Mutating a minibinder against an MmcQ/YjbR family protein

The target is an MmcQ/YjbR family DNA-binding protein from Xanthomonadales.

Target sequence: MDQTTLHAWLDPLPGVSHDIKWQDDLVYMVAGKMFAVYCFQGKNHGQISFKVEETRFLELTDQPHVIPAPYMARAHWVSVLPSAAWSPAEFKKVLLHAYQLVRARLPKKTQRELGAN

Starting binder sequence: SKREKIRLQKKAAGEILEELEEEAKEVKNPAVKDLLAAYMDAIEKLKNGASIEDVLSRIQAVSDVQADAQEDEELKKAIQELAAKVQELVKELQ

Predicted structure:
């Protein structure tokens, strides 16, 4: 996983922006709300954190190398460690779903604006 | 001097951390406990050379995610109170 791949997957999505924060983290947002974080350098290099559904949270965190995201577990964020050996397809699926989950909680006016051309 | 500035930063961070640690002992709400732990972790990084800007950005991000995910009046109130404490730290370090 790298920044170029994430940009290709996520930048085309309506309302998506990204920024580098906290030295080591590439943060993806929809209408200013975070939905995914990729640690691209430093101690936690390769770690990807993202929003999941409550029912998926328990399933995912029961797996080795997938942990509750520090301080955001109650918001149903998980962190996938670089040792998890997930395929690119698995990451793309969960990251697109994270986008949809956060988008669905935006104000209805904002959601309609993102659906417009 | 650089040594004196670093010592003052560590002292200011230590004072706020001590206050937050005492507050955390009396909090029963699990979401508020997690919020306090996140604030303390971020403020601890000041003692290790993190910029105040990075600390504020990290605190804001965690607070936003938690507040958006939970309908918890006690959590929202705690976020407001902690924001005030962080503003005092910012002033002391400027």
């Amino acid at each position: 996983m790298d920044q170029t791949t994430l940009h290709a997957w996520l930048d085309p999505l309506p309302g998506v922006s990204h920024d580098i924060k906290w030295q080591d983290d590439l943060v993806y947002m929809v209408a200013g709300k975070m939905f995914a974080v990729y640690c691209f350098q430093g101690k936690n290099h390769g770690q990807i954190s993202f929003k999941v559904e409550e029912t998926r949270f328990l399933e995912l965190t029961d797996q080795p190398h997938v942990i509750p995201a520090p301080y955001m577990a109650r918001a149903h964020w998980v962190s996938v460690l670089p040792s998890a050996a997930w395929s690119p397809a698995e990451f793309k699926k969960v990251l697109l779903h994270a986008y949809q989950l956060v988008r669905a909680r935006l104000p209805k006016k904002t959601q309609r604006e993102l659906g417009a051309n | 001097s650089k040594r004196e500035k670093i010592r003052l930063q560590k002292k200011a961070a230590g004072e706020i951390l001590e206050e937050l640690e005492e507050e955390a002992k009396e909090v029963k709400n699990p979401a508020v406990k997690d919020l306090l732990a996140a604030y303390m972790d971020a403020i601890e990084k000041l003692k290790n050379g993190a910029s105040i800007e990075d600390v504020l950005s990290r605190i804001q991000a965690v607070s936003d995610v938690q507040a958006d995910a939970q309908e918890d009046e006690e959590l929202k109130k705690a976020i407001q109170e902690l924001a005030a404490k962080v503003q005092e730290l910012v002033k002391e370090l400027q």

All structures and outcomes here are computed predictions, and none has been checked by experiment.

1. What does A38V+D54E+Q66E do to the starting binder, our first baseline? Ala38 rests against target Tyr71, Gln66 hydrogen-bonds to that tyrosine's backbone, and Asp54 grazes target Trp22 and Gln23. Prediction: The mutant binds worse and is set aside. Val38 and Glu54 keep similar contacts, but Glu66 loses the hydrogen bond and binder Ala37 leaves Tyr71. Unlike glutamine, glutamate normally cannot donate a side-chain hydrogen bond, which may contribute.

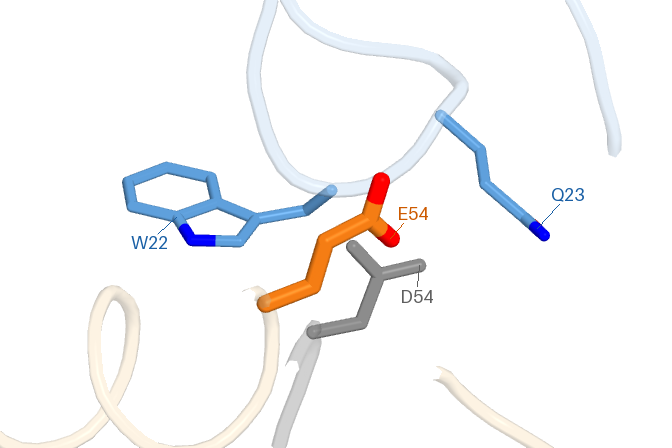
D54E near target Trp22 and Gln23, with the old side chain gray, the new one orange and target residues blue. In every panel, a dashed line is a polar contact in that particular model; the description keeps to bonds found in a majority of the models.

2. How does A38D fare, putting a charge where alanine meets target Tyr71? Prediction: It is tolerated, with no clear gain, so the baseline stays. Asp38 still lies against the tyrosine, suggesting room for a short polar side chain.

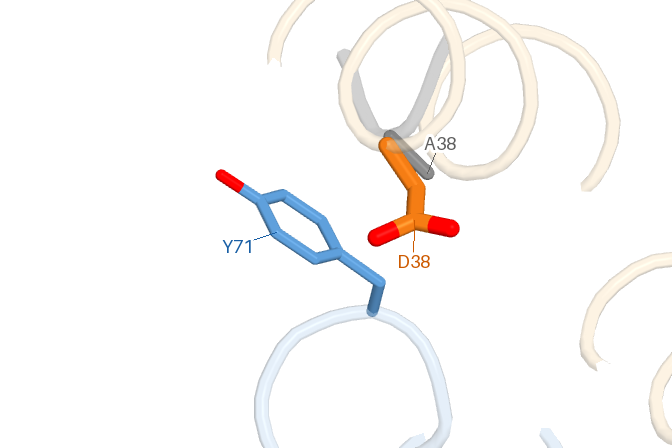
A38D beside target Tyr71.

3. What follows from D54G+R58A+V65I? Asp54 skims target Trp22 and Gln23, Arg58 lies against Trp22, and Val65 sits on target Met72 and Trp77. Prediction: Affinity is expected to fall sharply. Ile65 additionally reaches target Met34 and Ala58 still touches Trp22, but binder Ser57 shifts its hydrogen bond from Trp22 to target Lys21, and binder Ala61 loses Trp22. New contacts from binder Lys45 and Ala50 apparently cannot make up for this rearrangement.

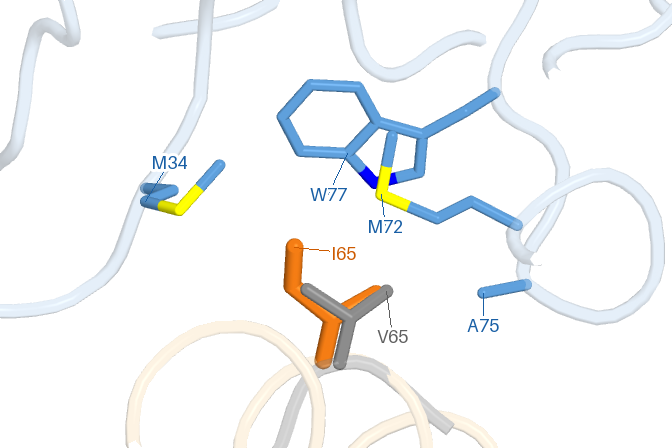
V65I among target Met34, Met72, Ala75 and Trp77.

4. What happens with S57P, at a helix 3 serine that hydrogen-bonds to target Trp22? Prediction: The calculation strongly disfavors it, and no reliable binding arrangement emerges. Proline lacks both the hydroxyl and a backbone NH, so it probably removes the bond and strains the helix.

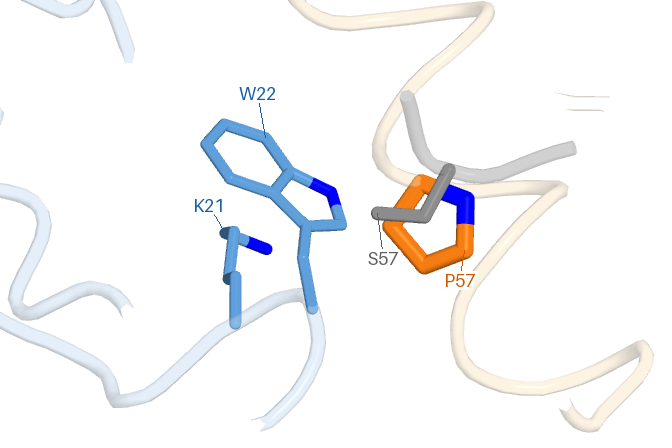
S57P near target Lys21 and Trp22.

5. How does P30E+D41V+A69I compare? Pro30 touches target Arg74, Asp41 meets target Tyr71, and Ala69 faces target Ala75. Prediction: Modelled affinity falls. All three positions keep their partners, and Glu30 adds a salt bridge to Arg74, but binder Gln66 loses its hydrogen bond to the Tyr71 backbone. Bulkier Ile69 may displace helix 3, though the mutations cannot be judged separately.

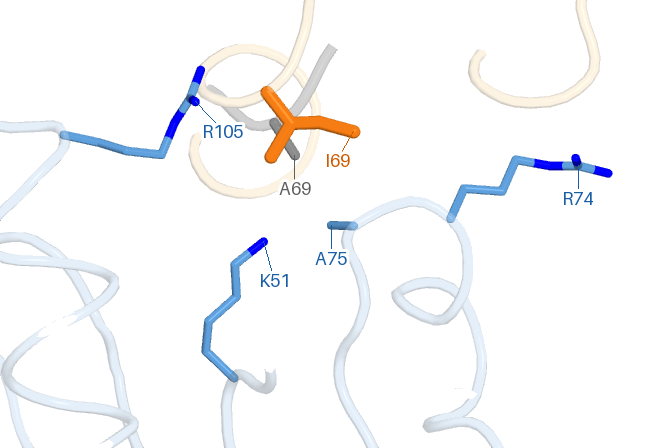
A69I with target Lys51, Arg74, Ala75 and Arg105.

6. What about A69L alone, at that same contact with target Ala75? Prediction: It is expected to be very damaging. Leu69 touches target Arg74 as well as Ala75, while binder Asp68 loses its salt bridge to target Lys33. Both larger residues tried here coincide with a lost polar contact nearby, suggesting that alanine lets the helix sit close.

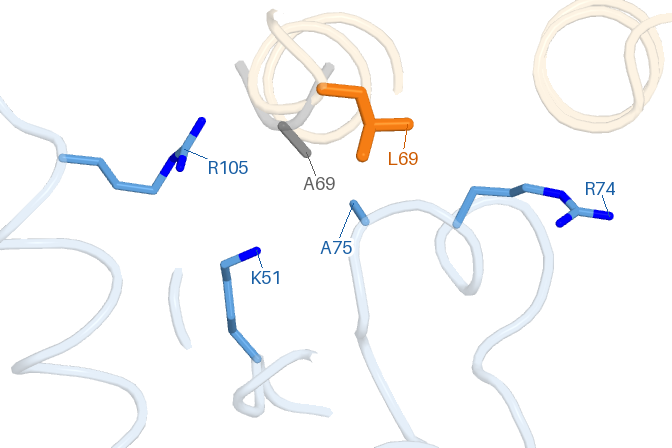
A69L with target Lys51, Arg74, Ala75 and Arg105.

7. What is the effect of S57A, which removes the hydroxyl from the serine bonded to target Trp22? Prediction: The mutant binds far worse. Ala57 only brushes the tryptophan. Since alanine suits helices well, the missing hydrogen bond is the likeliest cause, and it may explain the proline result too.

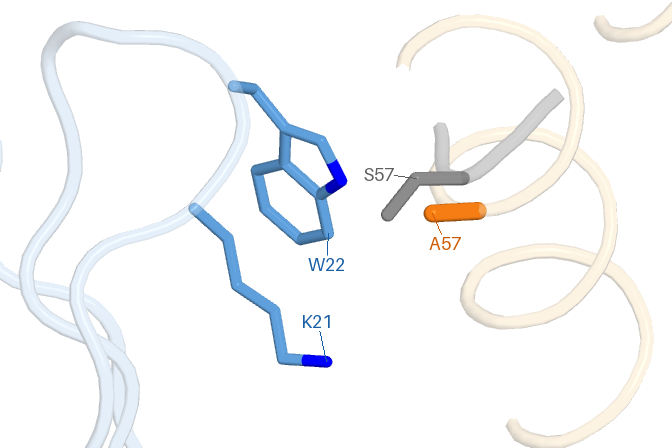
S57A near target Lys21 and Trp22.

8. Where does A61Y+D68S lead? Ala61 nestles against target Trp22 and Met34, while Asp68 forms a salt bridge with target Lys33 and a backbone hydrogen bond with target Arg105. Prediction: The pair is heavily disfavored by the calculation, which finds no dependable complex. Tyrosine may be too large for the alanine's space, and serine cannot form the salt bridge; either could matter.

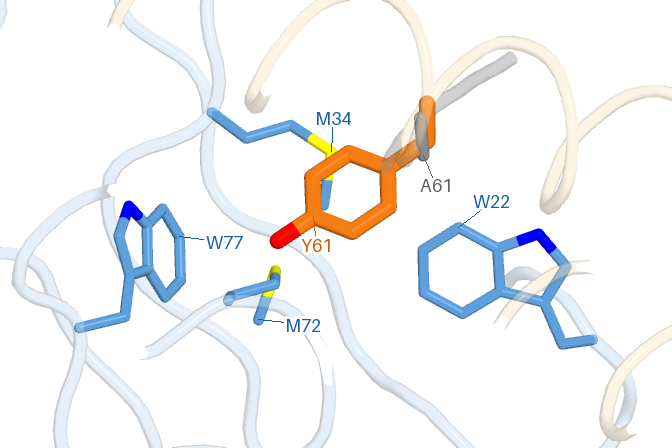
A61Y among target Trp22, Met34, Met72 and Trp77.

9. What does D68E+Q70W bring? Asp68 engages target Lys33 and Arg105, and the binder's loop residue Gln70 grazes target Arg74. Prediction: Computed affinity is about unchanged, and the baseline stands. Glu68 keeps the backbone hydrogen bond to Arg105 without the salt bridge, Trp70 only skims Arg105, and binder Ala37 slips off target Tyr71. The salt bridge therefore seems dispensable in this setting.

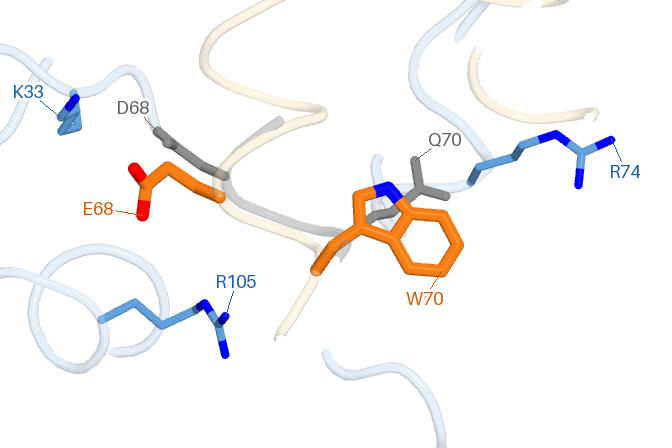
D68E+Q70W near target Lys33, Arg74 and Arg105.

10. How does L35V+D68W perform? Leu35 has no lasting contact with the target, whereas Asp68 pairs with target Lys33 and bonds to Arg105. Prediction: The calculation favors this mutant, which becomes the baseline. Trp68 retains the backbone hydrogen bond and lies against target Lys33, Arg105 and Leu106. Their nonpolar portions could suit an aromatic ring, but Val35, still out of contact, might instead help through the binder's fold.

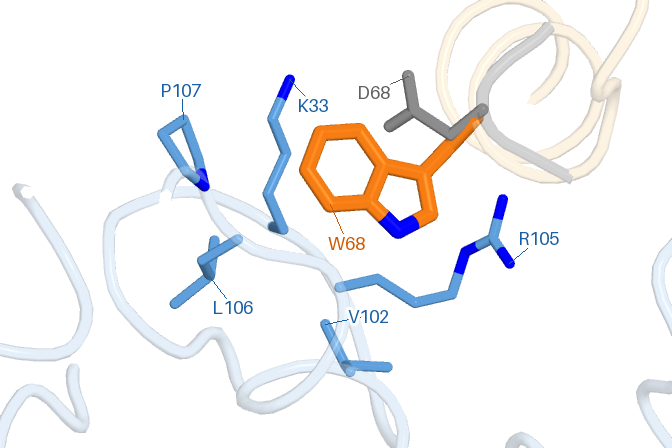
D68W with target Lys33, Val102, Arg105, Leu106 and Pro107.

11. What comes of A31D+R58V, where Ala31 brushes target Arg74 and Arg58 rests on target Trp22? Prediction: Binding is expected to be far worse, with no trustworthy placement of the binder. Short, branched valine may cover the tryptophan poorly and weaken helix 3, although Asp31 could also be responsible.

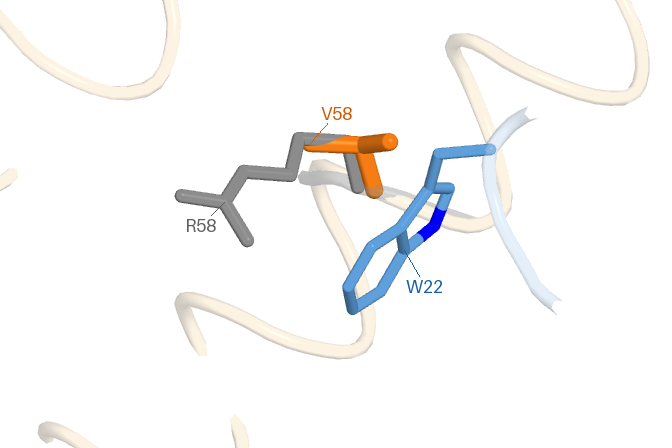
R58V near target Trp22, with the mutant laid onto the earlier design's pose.

12. And D54E+R58G+V65A? Asp54 lightly touches target Trp22 and Gln23, Arg58 covers Trp22, and Val65 contacts target Met72 and Trp77. Prediction: The combination is judged severely damaging, and no convincing complex forms in the model. Glycine and alanine offer less surface to these nonpolar residues, and glycine tends to loosen helices. Every mutant lacking Arg58 fares badly, but each carries other mutations.

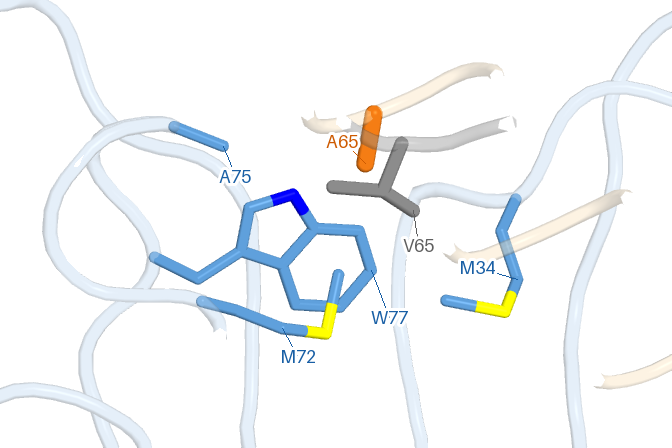
V65A among target Met34, Met72, Ala75 and Trp77.

13. What does L17I+K91R do, at positions in helices 1 and 4 with no persistent target contact? Prediction: The pair is tolerated but leaves computed affinity about level, so it is not kept. Neither new residue engages the target, and both preserve the old chemistry, which probably explains the indifference.

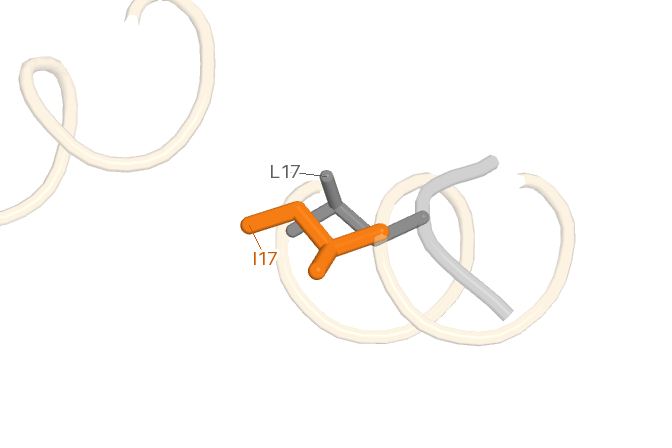
L17I, with no target residue close enough to be drawn.

14. How does A37G+V62I turn out, given that Ala37 leans on target Tyr71 and Val62 just reaches it? Prediction: This mutant binds worse. Ile62 gains a fuller contact with the tyrosine, Gly37 loses its contact, and binder Ala31 replaces Pro30 against target Arg74. Glycine may unsettle helix 2, or isoleucine may crowd the ring.

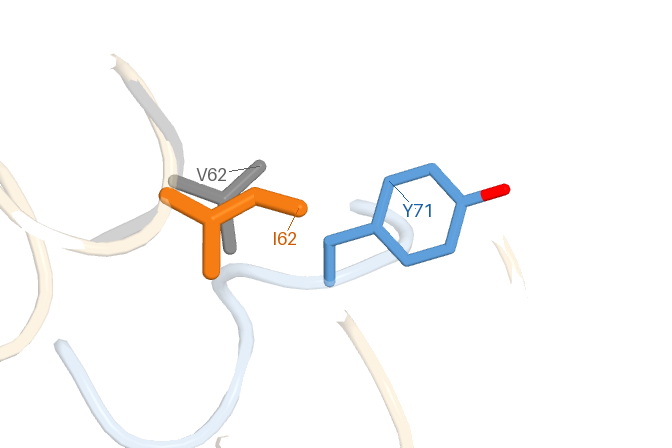
V62I beside target Tyr71.

15. What results from I6A+Q9L+W68D? Ile6 and Gln9 in helix 1 make no sustained target contact, while Trp68 lies against target Lys33, Arg105 and Leu106. Prediction: Modelled affinity rises, and this becomes the baseline. Asp68 restores the Lys33 salt bridge and keeps the backbone bond to Arg105. With position 68 back at its starting residue, the net gain must involve Ala6, Leu9 or Val35. None engages the target, so the contacts do not explain it.

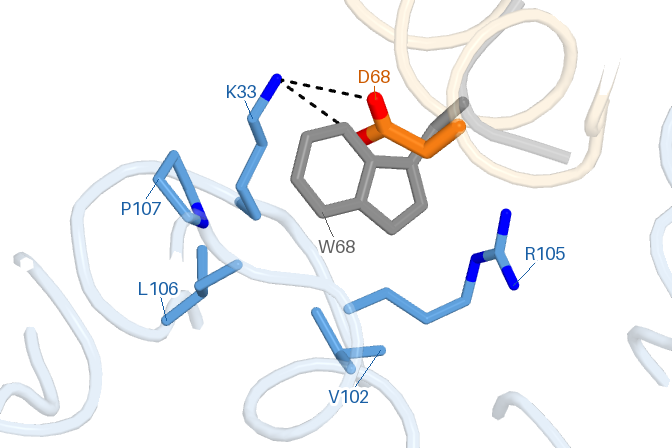
W68D with target Lys33, Val102, Arg105, Leu106 and Pro107.

16. What happens when Q66W replaces the glutamine bonded to the backbone of target Tyr71? Prediction: Expected affinity drops steeply. Trp66 keeps a hydrogen bond to that backbone and presses against Tyr71 and target Arg74, but binder Pro30 loses Arg74. The large ring may disturb how this target loop meets helix 2, despite making more contact itself.

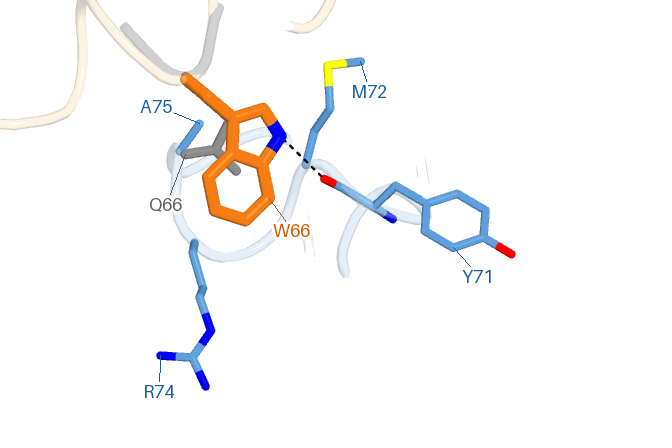
Q66W with target Tyr71, Met72, Arg74 and Ala75.

17. What is the effect of D34E, lengthening an aspartate that forms a salt bridge with target Arg74 in the current baseline? Prediction: The calculation finds it advantageous, making it the new baseline. In place of the salt bridge, Glu34 lies along target Tyr71, Met72, Ala73 and Arg74 and hydrogen-bonds to the backbone of the last two. The extra methylene probably brings the carboxylate within reach of the loop's NH groups.

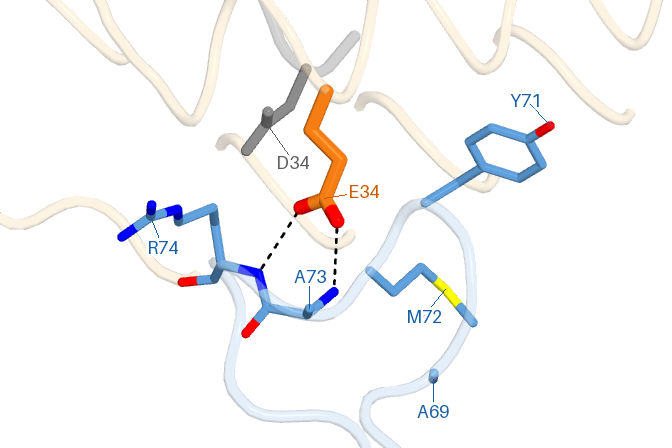
D34E with target Ala69, Tyr71, Met72, Ala73 and Arg74.

18. How does A38K fare at the alanine touching target Tyr71? Prediction: The mutant binds much worse, and the model cannot position it reliably. Aspartate is tolerated here in the starting binder, so lysine's length or positive charge is a likelier problem than polarity itself.

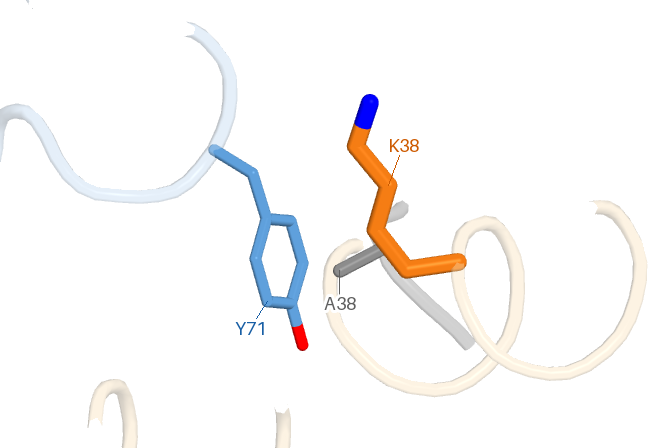
A38K beside target Tyr71.

19. What does A38I+Q66W+E71V yield? Ala38 touches target Tyr71, Gln66 bonds to its backbone, and the binder's own Glu71 has no stable target contact. Prediction: The calculation strongly disfavors the mutant and gives no credible bound structure. Trp66 alone is already predicted to be very damaging and may suffice as an explanation, leaving the roles of Ile38 and Val71 uncertain.

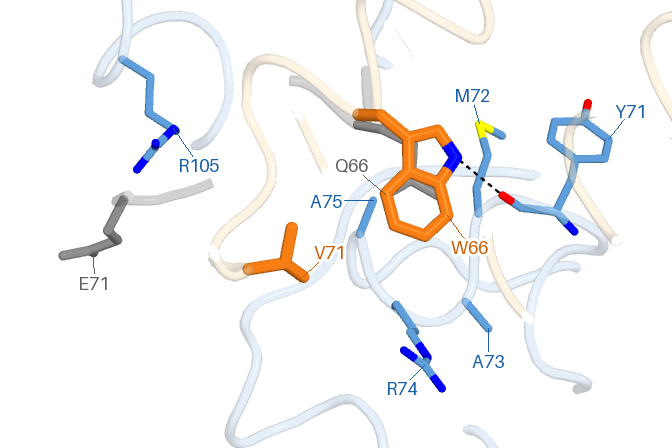
Q66W+E71V with target Tyr71, Met72, Ala73, Arg74, Ala75 and Arg105.

The best design is mutant 17, which carries I6A+Q9L+D34E+L35V relative to the start. It is predicted to bind far better than the starting binder, and its interface is modelled with confidence.

Final binder sequence: SKREKARLLKKAAGEILEELEEEAKEVKNPAVKEVLAAYMDAIEKLKNGASIEDVLSRIQAVSDVQADAQEDEELKKAIQELAAKVQELVKELQ

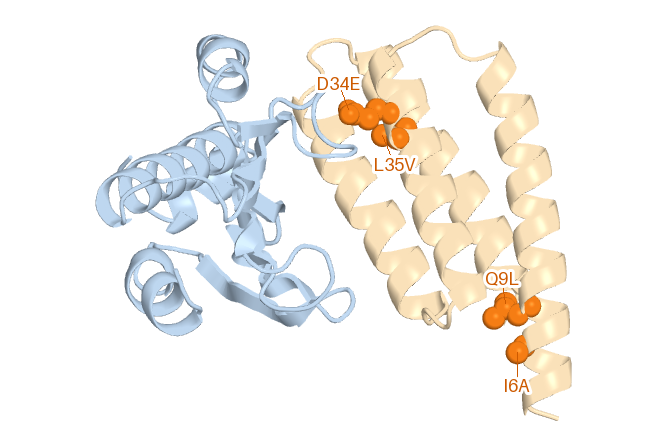
The whole final complex, with the target pale blue, the binder pale orange and side chains that differ from the start as orange spheres.

For this target, the predictions favor a close fit by binder helices 2 and 3. Along the target loop from Tyr71 to Ala75, they favor glutamate at binder position 34 and glutamine at 66, both bonding to the backbone, and a small alanine at 69. Binder Ala37, Ala38 and Asp41 flank Tyr71, and Pro30 meets Arg74.

At target Trp22, they favor the hydroxyl of binder Ser57. Binder Arg58, Ala61 and Val65 cover the patch formed by target Trp22, Met34, Met72 and Trp77 and appear worth keeping, though they are only mutated in combinations. Position 68 is more permissive: aspartate pairs with target Lys33, but glutamate and tryptophan also appear in mutants that hold up, each retaining the backbone bond to target Arg105.

The calculations argue against alanine or proline at binder position 57, lysine at 38, tryptophan at 66 and leucine at 69. Added contact often comes with a loss nearby, so the predictions favor side chains that reach the target while leaving their neighbors' contacts intact.